Tuning a minibinder against glutathione peroxidase-like peroxiredoxin 2

The target is glutathione peroxidase-like peroxiredoxin 2, an enzyme that helps cells dispose of peroxides. The site of interest is built mostly from loops, which present a mix of hydrophobic side chains, lysines and exposed backbone.

The target sequence is: MTTSFYDLECKDKKGESFKFDQLKGKVVLIVNVASKCGFTPQYKELEELYKKYQDKGFVILGFPCNQFGKQEPGSDEQITEFCQLNYGVTFPIMKKIDVNGSNADSVYNYLKSQKAGLLGFKGIKWNFEKFLVDSNGKVVQRFSSLTKPSSLDQEIQSLLSK

The starting design, a 64-residue helical minibinder, is: QSPEEIEAELQFLGDKVRIPAEKRLGRKATAEELKNAIREQYKGEAEDPTFEEELDEMVAVLQQ

None of these binders has been made or tested, so every structure, contact and effect on binding below is a prediction.

At the center of the site is the target loop running from L118 to W126. In the starting design, binder helix 1 lies across target L118, K125 and W126, while helix 3 meets L119, G120 and F121. Binder helix 2 and the loop after it also reach the site. Each variant is made from the best design so far, called the working design, and compared with it. Mutations always refer to the binder.

E57A has a favorable predicted effect on binding. The glutamate, on helix 3, rests against target L119, whereas the alanine only grazes it, and binder E54 loses its own contact with L119 too. Less contact is no obvious route to a better interface, but removing a charge from beside a hydrophobic side chain may help, as may alanine's preference for helices. E57A joins the working design.

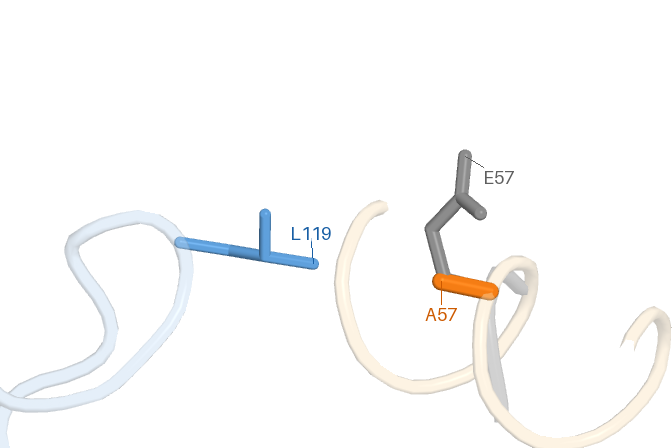
E57A beside target L119, with the old side chain in gray, the new one in orange and the target in blue. In every panel, a dashed line is a polar contact in that particular model; the text follows the consensus of the predictions, so the two can differ.

Consider K16L. Relative to the working design, predicted affinity is lowered. Both lysine and leucine at this helix 1 position lie against target W126, so the contacts alone do not explain the loss. Possibly a long, flexible chain with a positive tip suits the tryptophan ring better than a branched one. K16 stays.

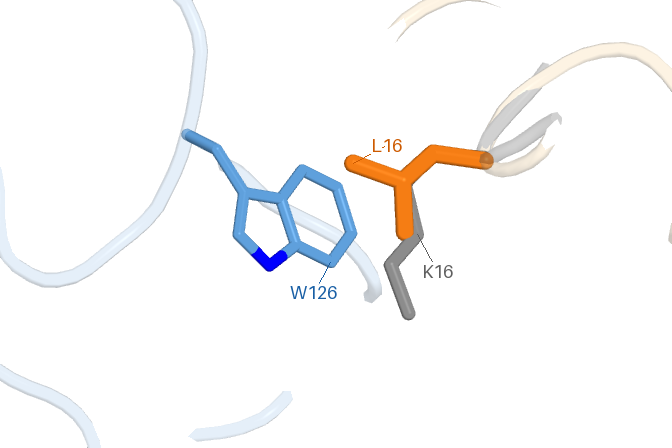
K16L next to target W126.

With T50A, binding is expected to increase greatly. On helix 3, the threonine touches target G120 and hydrogen bonds to the backbone of G120 and F121. Alanine gives up those bonds and sits against both residues, while binder E9 gains a contact with target S144. A small, helix-friendly side chain may let the target loop settle more comfortably, which would outweigh the lost bonds. T50A is carried forward.

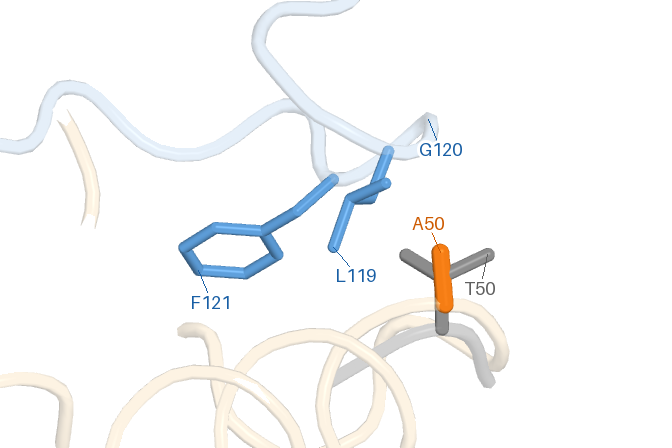
T50A with target L119, G120 and F121.

Under E54L, interaction with the target is predicted to be favored. In the working design, this helix 3 glutamate lies against target L118 and F121 and forms a salt bridge with K125. Leucine keeps the hydrophobic partners and lets go of the lysine, which now pairs with binder E9, although E9 also comes close to the like charge of target E129. The likely benefit is that a nonpolar patch gets a nonpolar cover. The working design takes on E54L.

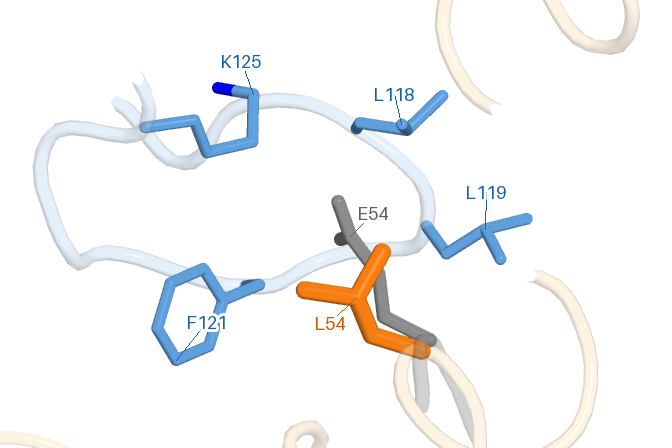
E54L among target L118, L119, F121 and K125.

E45W is modelled as a probable impairment. From the loop between helices 2 and 3, the glutamate forms a salt bridge with target K112, hydrogen bonds to the backbone of G101 and touches N100, F121 and G123. Tryptophan meets only F121 and K125. The disturbance spreads, as binder Y42 loses its hold on target K125 and binder F51 leaves target F121. The bulky ring seems both to remove a polar anchor and to unsettle its neighbors, and it is not kept.

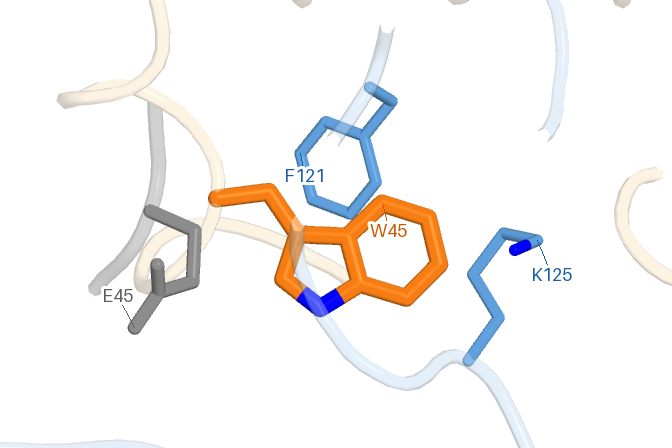
E45W with target F121 and K125, the old binder laid onto the new pose.

The computed effect of G14A on binding is neutral. Neither residue makes steady contact with the target from this spot on helix 1. Alanine generally stabilizes a helix more than glycine does, but no benefit shows here, and G14 remains.

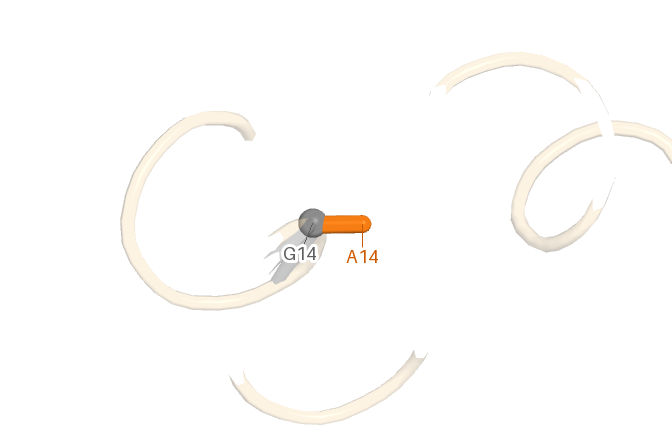
G14A, with no target residue close enough to be drawn.

Take F51L, which leaves predicted affinity about where it was. Leucine on helix 3 leans on target F121 just as phenylalanine does, suggesting that this contact does not depend on an aromatic ring. The working design keeps F51.

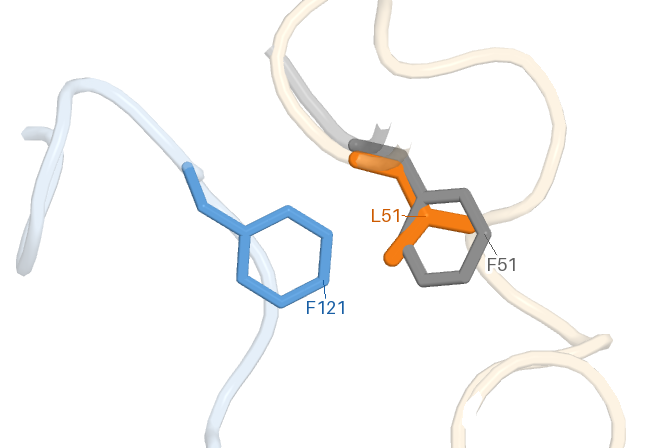
F51L beside target F121.

Once D48W is introduced, binding is expected to decrease sharply. The aspartate, in the binder loop before helix 3, touches target F121 and hydrogen bonds to the backbone of K122. Tryptophan reaches K112, F121 and K122, but the hydrogen bond is gone, and binder A50 loses contact with target F121. Extra surface appears to be a poor trade for a small, well-placed polar group, so D48 stays.

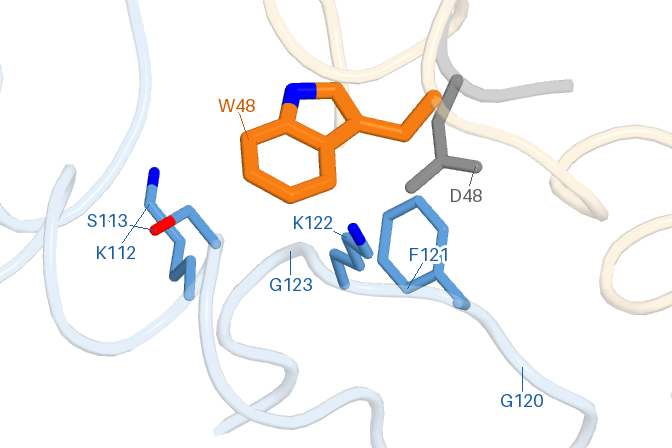
D48W with target K112, S113 and the stretch from G120 to G123.

Under G44A, the modelled interaction is essentially unaffected. This binder loop glycine only brushes target G101, and alanine brushes N100 and G101 just as lightly. The added methyl group probably buries too little surface to matter, and it is not adopted.

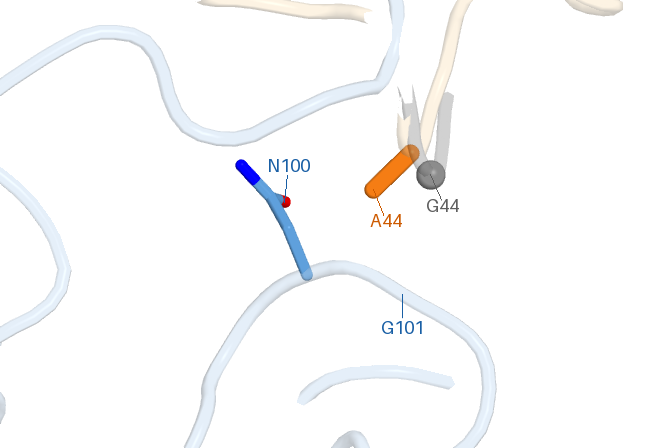
G44A near target N100 and G101.

D48V is a predicted impairment. Valine preserves the contact with target F121, but its side chain cannot hydrogen bond to the backbone of K122. Since valine is close to aspartate in size, bulk alone is unlikely to explain the trouble at this position. The missing bond is a loss that valine and tryptophan share, and the aspartate is retained.

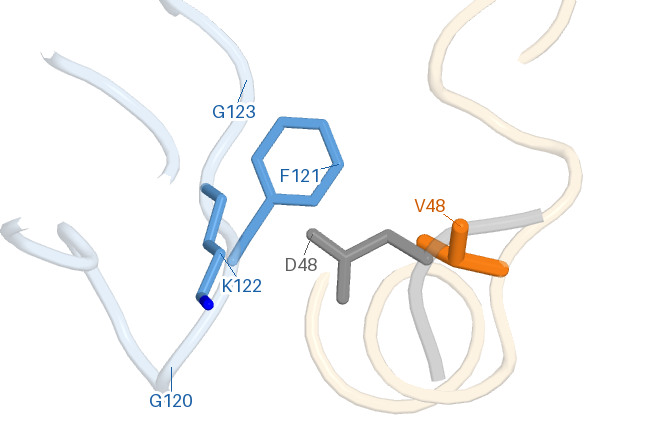
D48V with target G120, F121, K122 and G123.

The predicted effect of L54P is strongly unfavorable. Proline still touches target F121 but trades L118 for L119, which binder I6 and E53 now contact as well. Meanwhile binder D48 loses both target F121 and its bond to the K122 backbone, and binder A50 leaves target G120. Proline lacks the backbone NH that a helix relies on, so it probably distorts helix 3 and the loop leading into it. L54 stays.

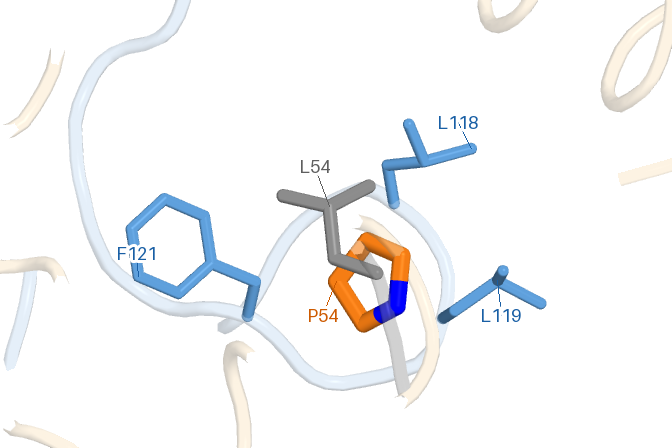
L54P among target L118, L119 and F121.

Consider F51Y. Computed affinity is neither clearly raised nor lowered. Tyrosine maintains the contact with target F121, and its hydroxyl finds no new partner on the target. Together with the leucine result, this suggests that several sizable side chains serve about equally well here. The working design is unchanged.

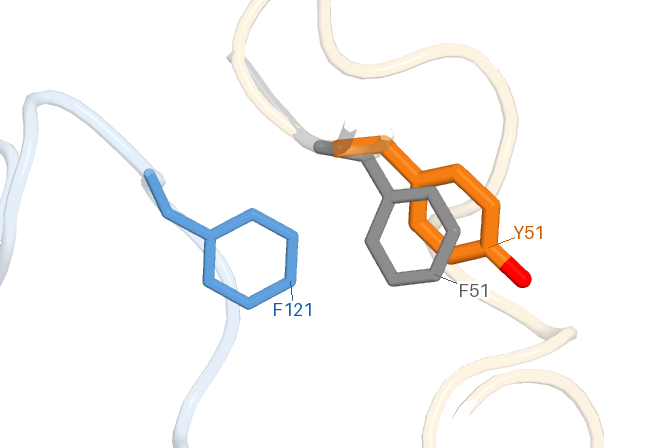
F51Y beside target F121.

With E45Y, binding is expected to fall steeply. Tyrosine keeps the glutamate's contacts with target N100, F121 and G123, and even hydrogen bonds to N100 and K112. Like tryptophan, however, it loses the salt bridge to K112 and the bond to the G101 backbone, which points to the carboxylate as the important feature. The contacts do not explain why this loss is the larger one. E45 is retained.

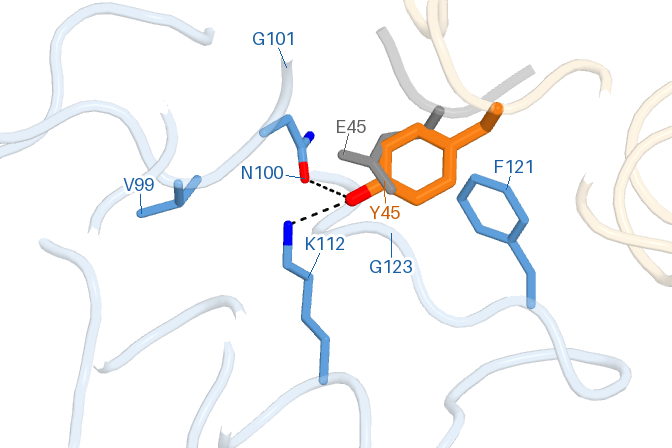
E45Y with target V99, N100, G101, K112, F121 and G123.

Under Y42W, the interaction is predicted to be little affected. The tyrosine on helix 2 lies against target F121 and K125 and hydrogen bonds to the K125 backbone. Tryptophan drops F121 but preserves both the contact and the bond with K125. It seems an adequate substitute, being another ring that can donate a hydrogen bond, but with no clear gain Y42 stays.

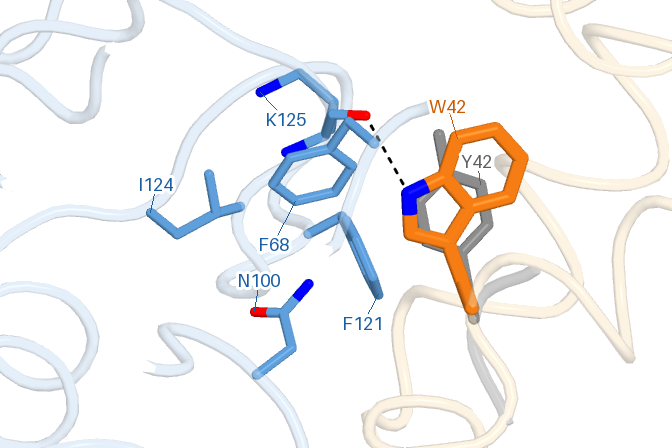
Y42W with target F68, N100, F121, I124 and K125.

E53T is modelled as a probable wash. The glutamate on helix 3 hardly reaches target L119, while threonine makes fuller contact with it. That extra contact apparently adds little, and the mutation is left out.

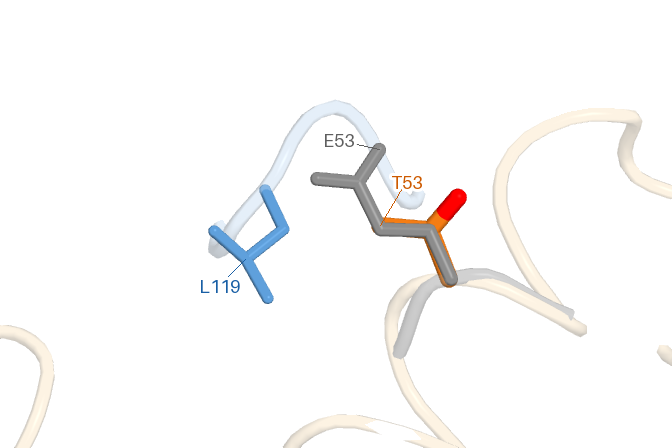
E53T next to target L119.

E9Q comes out neutral for predicted binding. At this helix 1 position, glutamine keeps the contacts with target L118 and S144. It gives up the salt bridge to K125, but also removes a negative charge from the vicinity of target E129. The lost attraction and the relieved repulsion may roughly cancel. E9 remains.

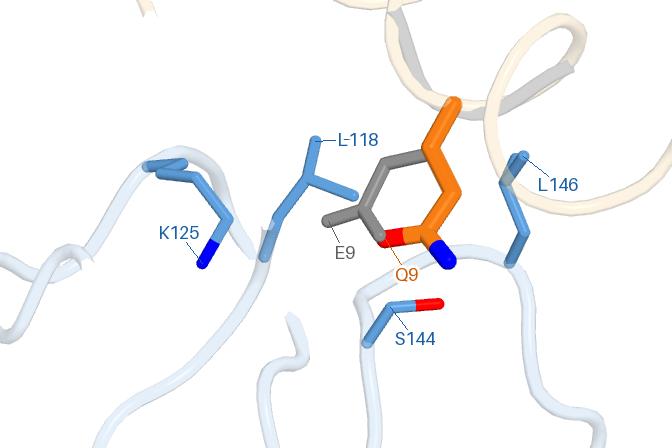
E9Q with target L118, K125, S144 and L146.

Take L10R, which lowers predicted affinity. The leucine on helix 1 nestles against target L118, and arginine makes only glancing contact there. A charged side chain that prefers water is probably a poor cover for this hydrophobic spot, so the working design keeps L10.

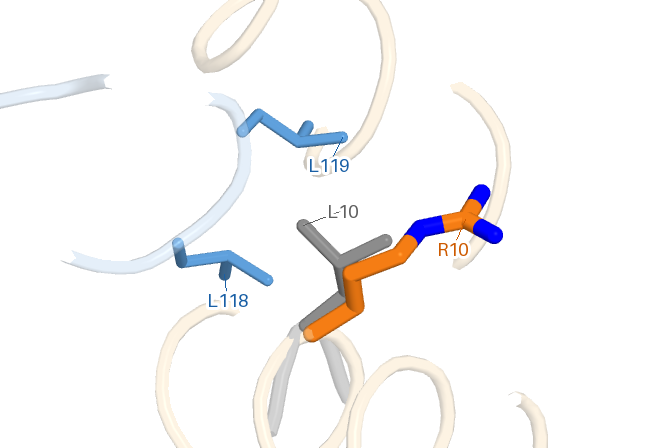
L10R near target L118 and L119.

Once E9P is in place, binding is expected to decrease. Proline touches target L146 but abandons L118, S144 and the K125 salt bridge, and binder I6 also comes away from L118. Because glutamine gives up the same salt bridge without a clear cost, the likelier cause is a distorted helix 1 that no longer covers L118 well. The proline is not kept.

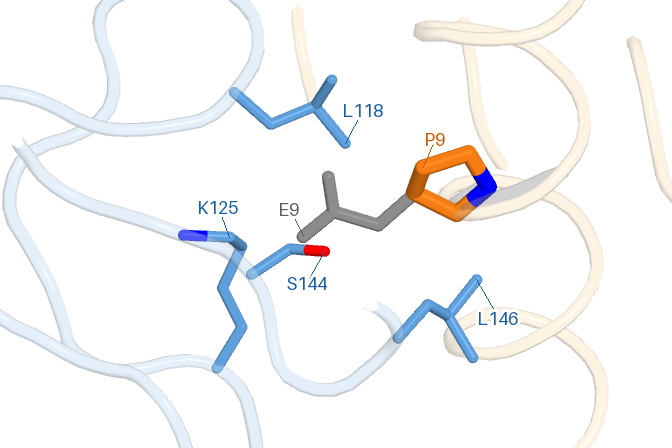
E9P with target L118, K125, S144 and L146.

Under Y42Q, the modelled interaction is disfavored. Glutamine still touches target F121, but loses both the contact with K125 and the hydrogen bond to its backbone. Tryptophan makes the opposite trade and holds level, which suggests that K125 is the partner that counts at this position. Y42 stays.

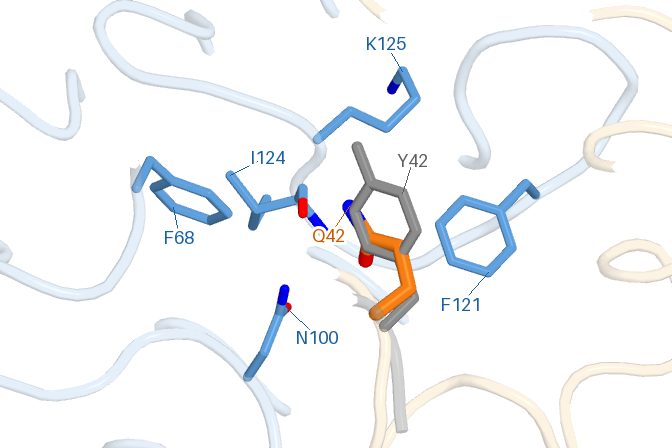
Y42Q with target F68, N100, F121, I124 and K125.

The best design of the series is T50A+E54L+E57A, with all three mutations on helix 3. It is predicted to bind far better than the starting design, and its interface is modelled with confidence.

Its sequence is: QSPEEIEAELQFLGDKVRIPAEKRLGRKATAEELKNAIREQYKGEAEDPAFEELLDAMVAVLQQ

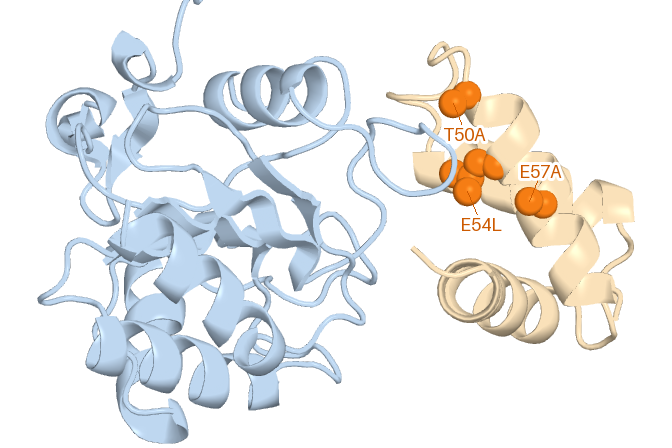
The whole final complex, with the target in pale blue, the binder in pale orange and the side chains of T50A+E54L+E57A as orange spheres.

The predictions favor a binder that meets the target's L118 to F121 stretch with a nonpolar face. On the binder, that means a small alanine at position 50 against target G120 and F121, leucine at 54 across L118 and F121, and alanine over glutamate at 57 near L119. Binder position 51 is more forgiving, accepting phenylalanine, leucine or tyrosine. On helix 1, leucine is preferred to arginine at 10 and lysine to leucine at 16, while 9 takes glutamate or glutamine. Binder I6, F12 and L13 also line the interface, though no variant probes them.

Beside that face, the predictions favor a few precise polar anchors. Binder E45 pairs with target K112 and the G101 backbone, binder D48 holds the backbone of target K122, and a hydrogen-bonding aromatic at binder position 42 engages target K125. The changes to avoid are those that swap the two loop acids for aromatic or hydrophobic side chains, break the hold of position 42 on target K125, or put proline into the helices that line the site.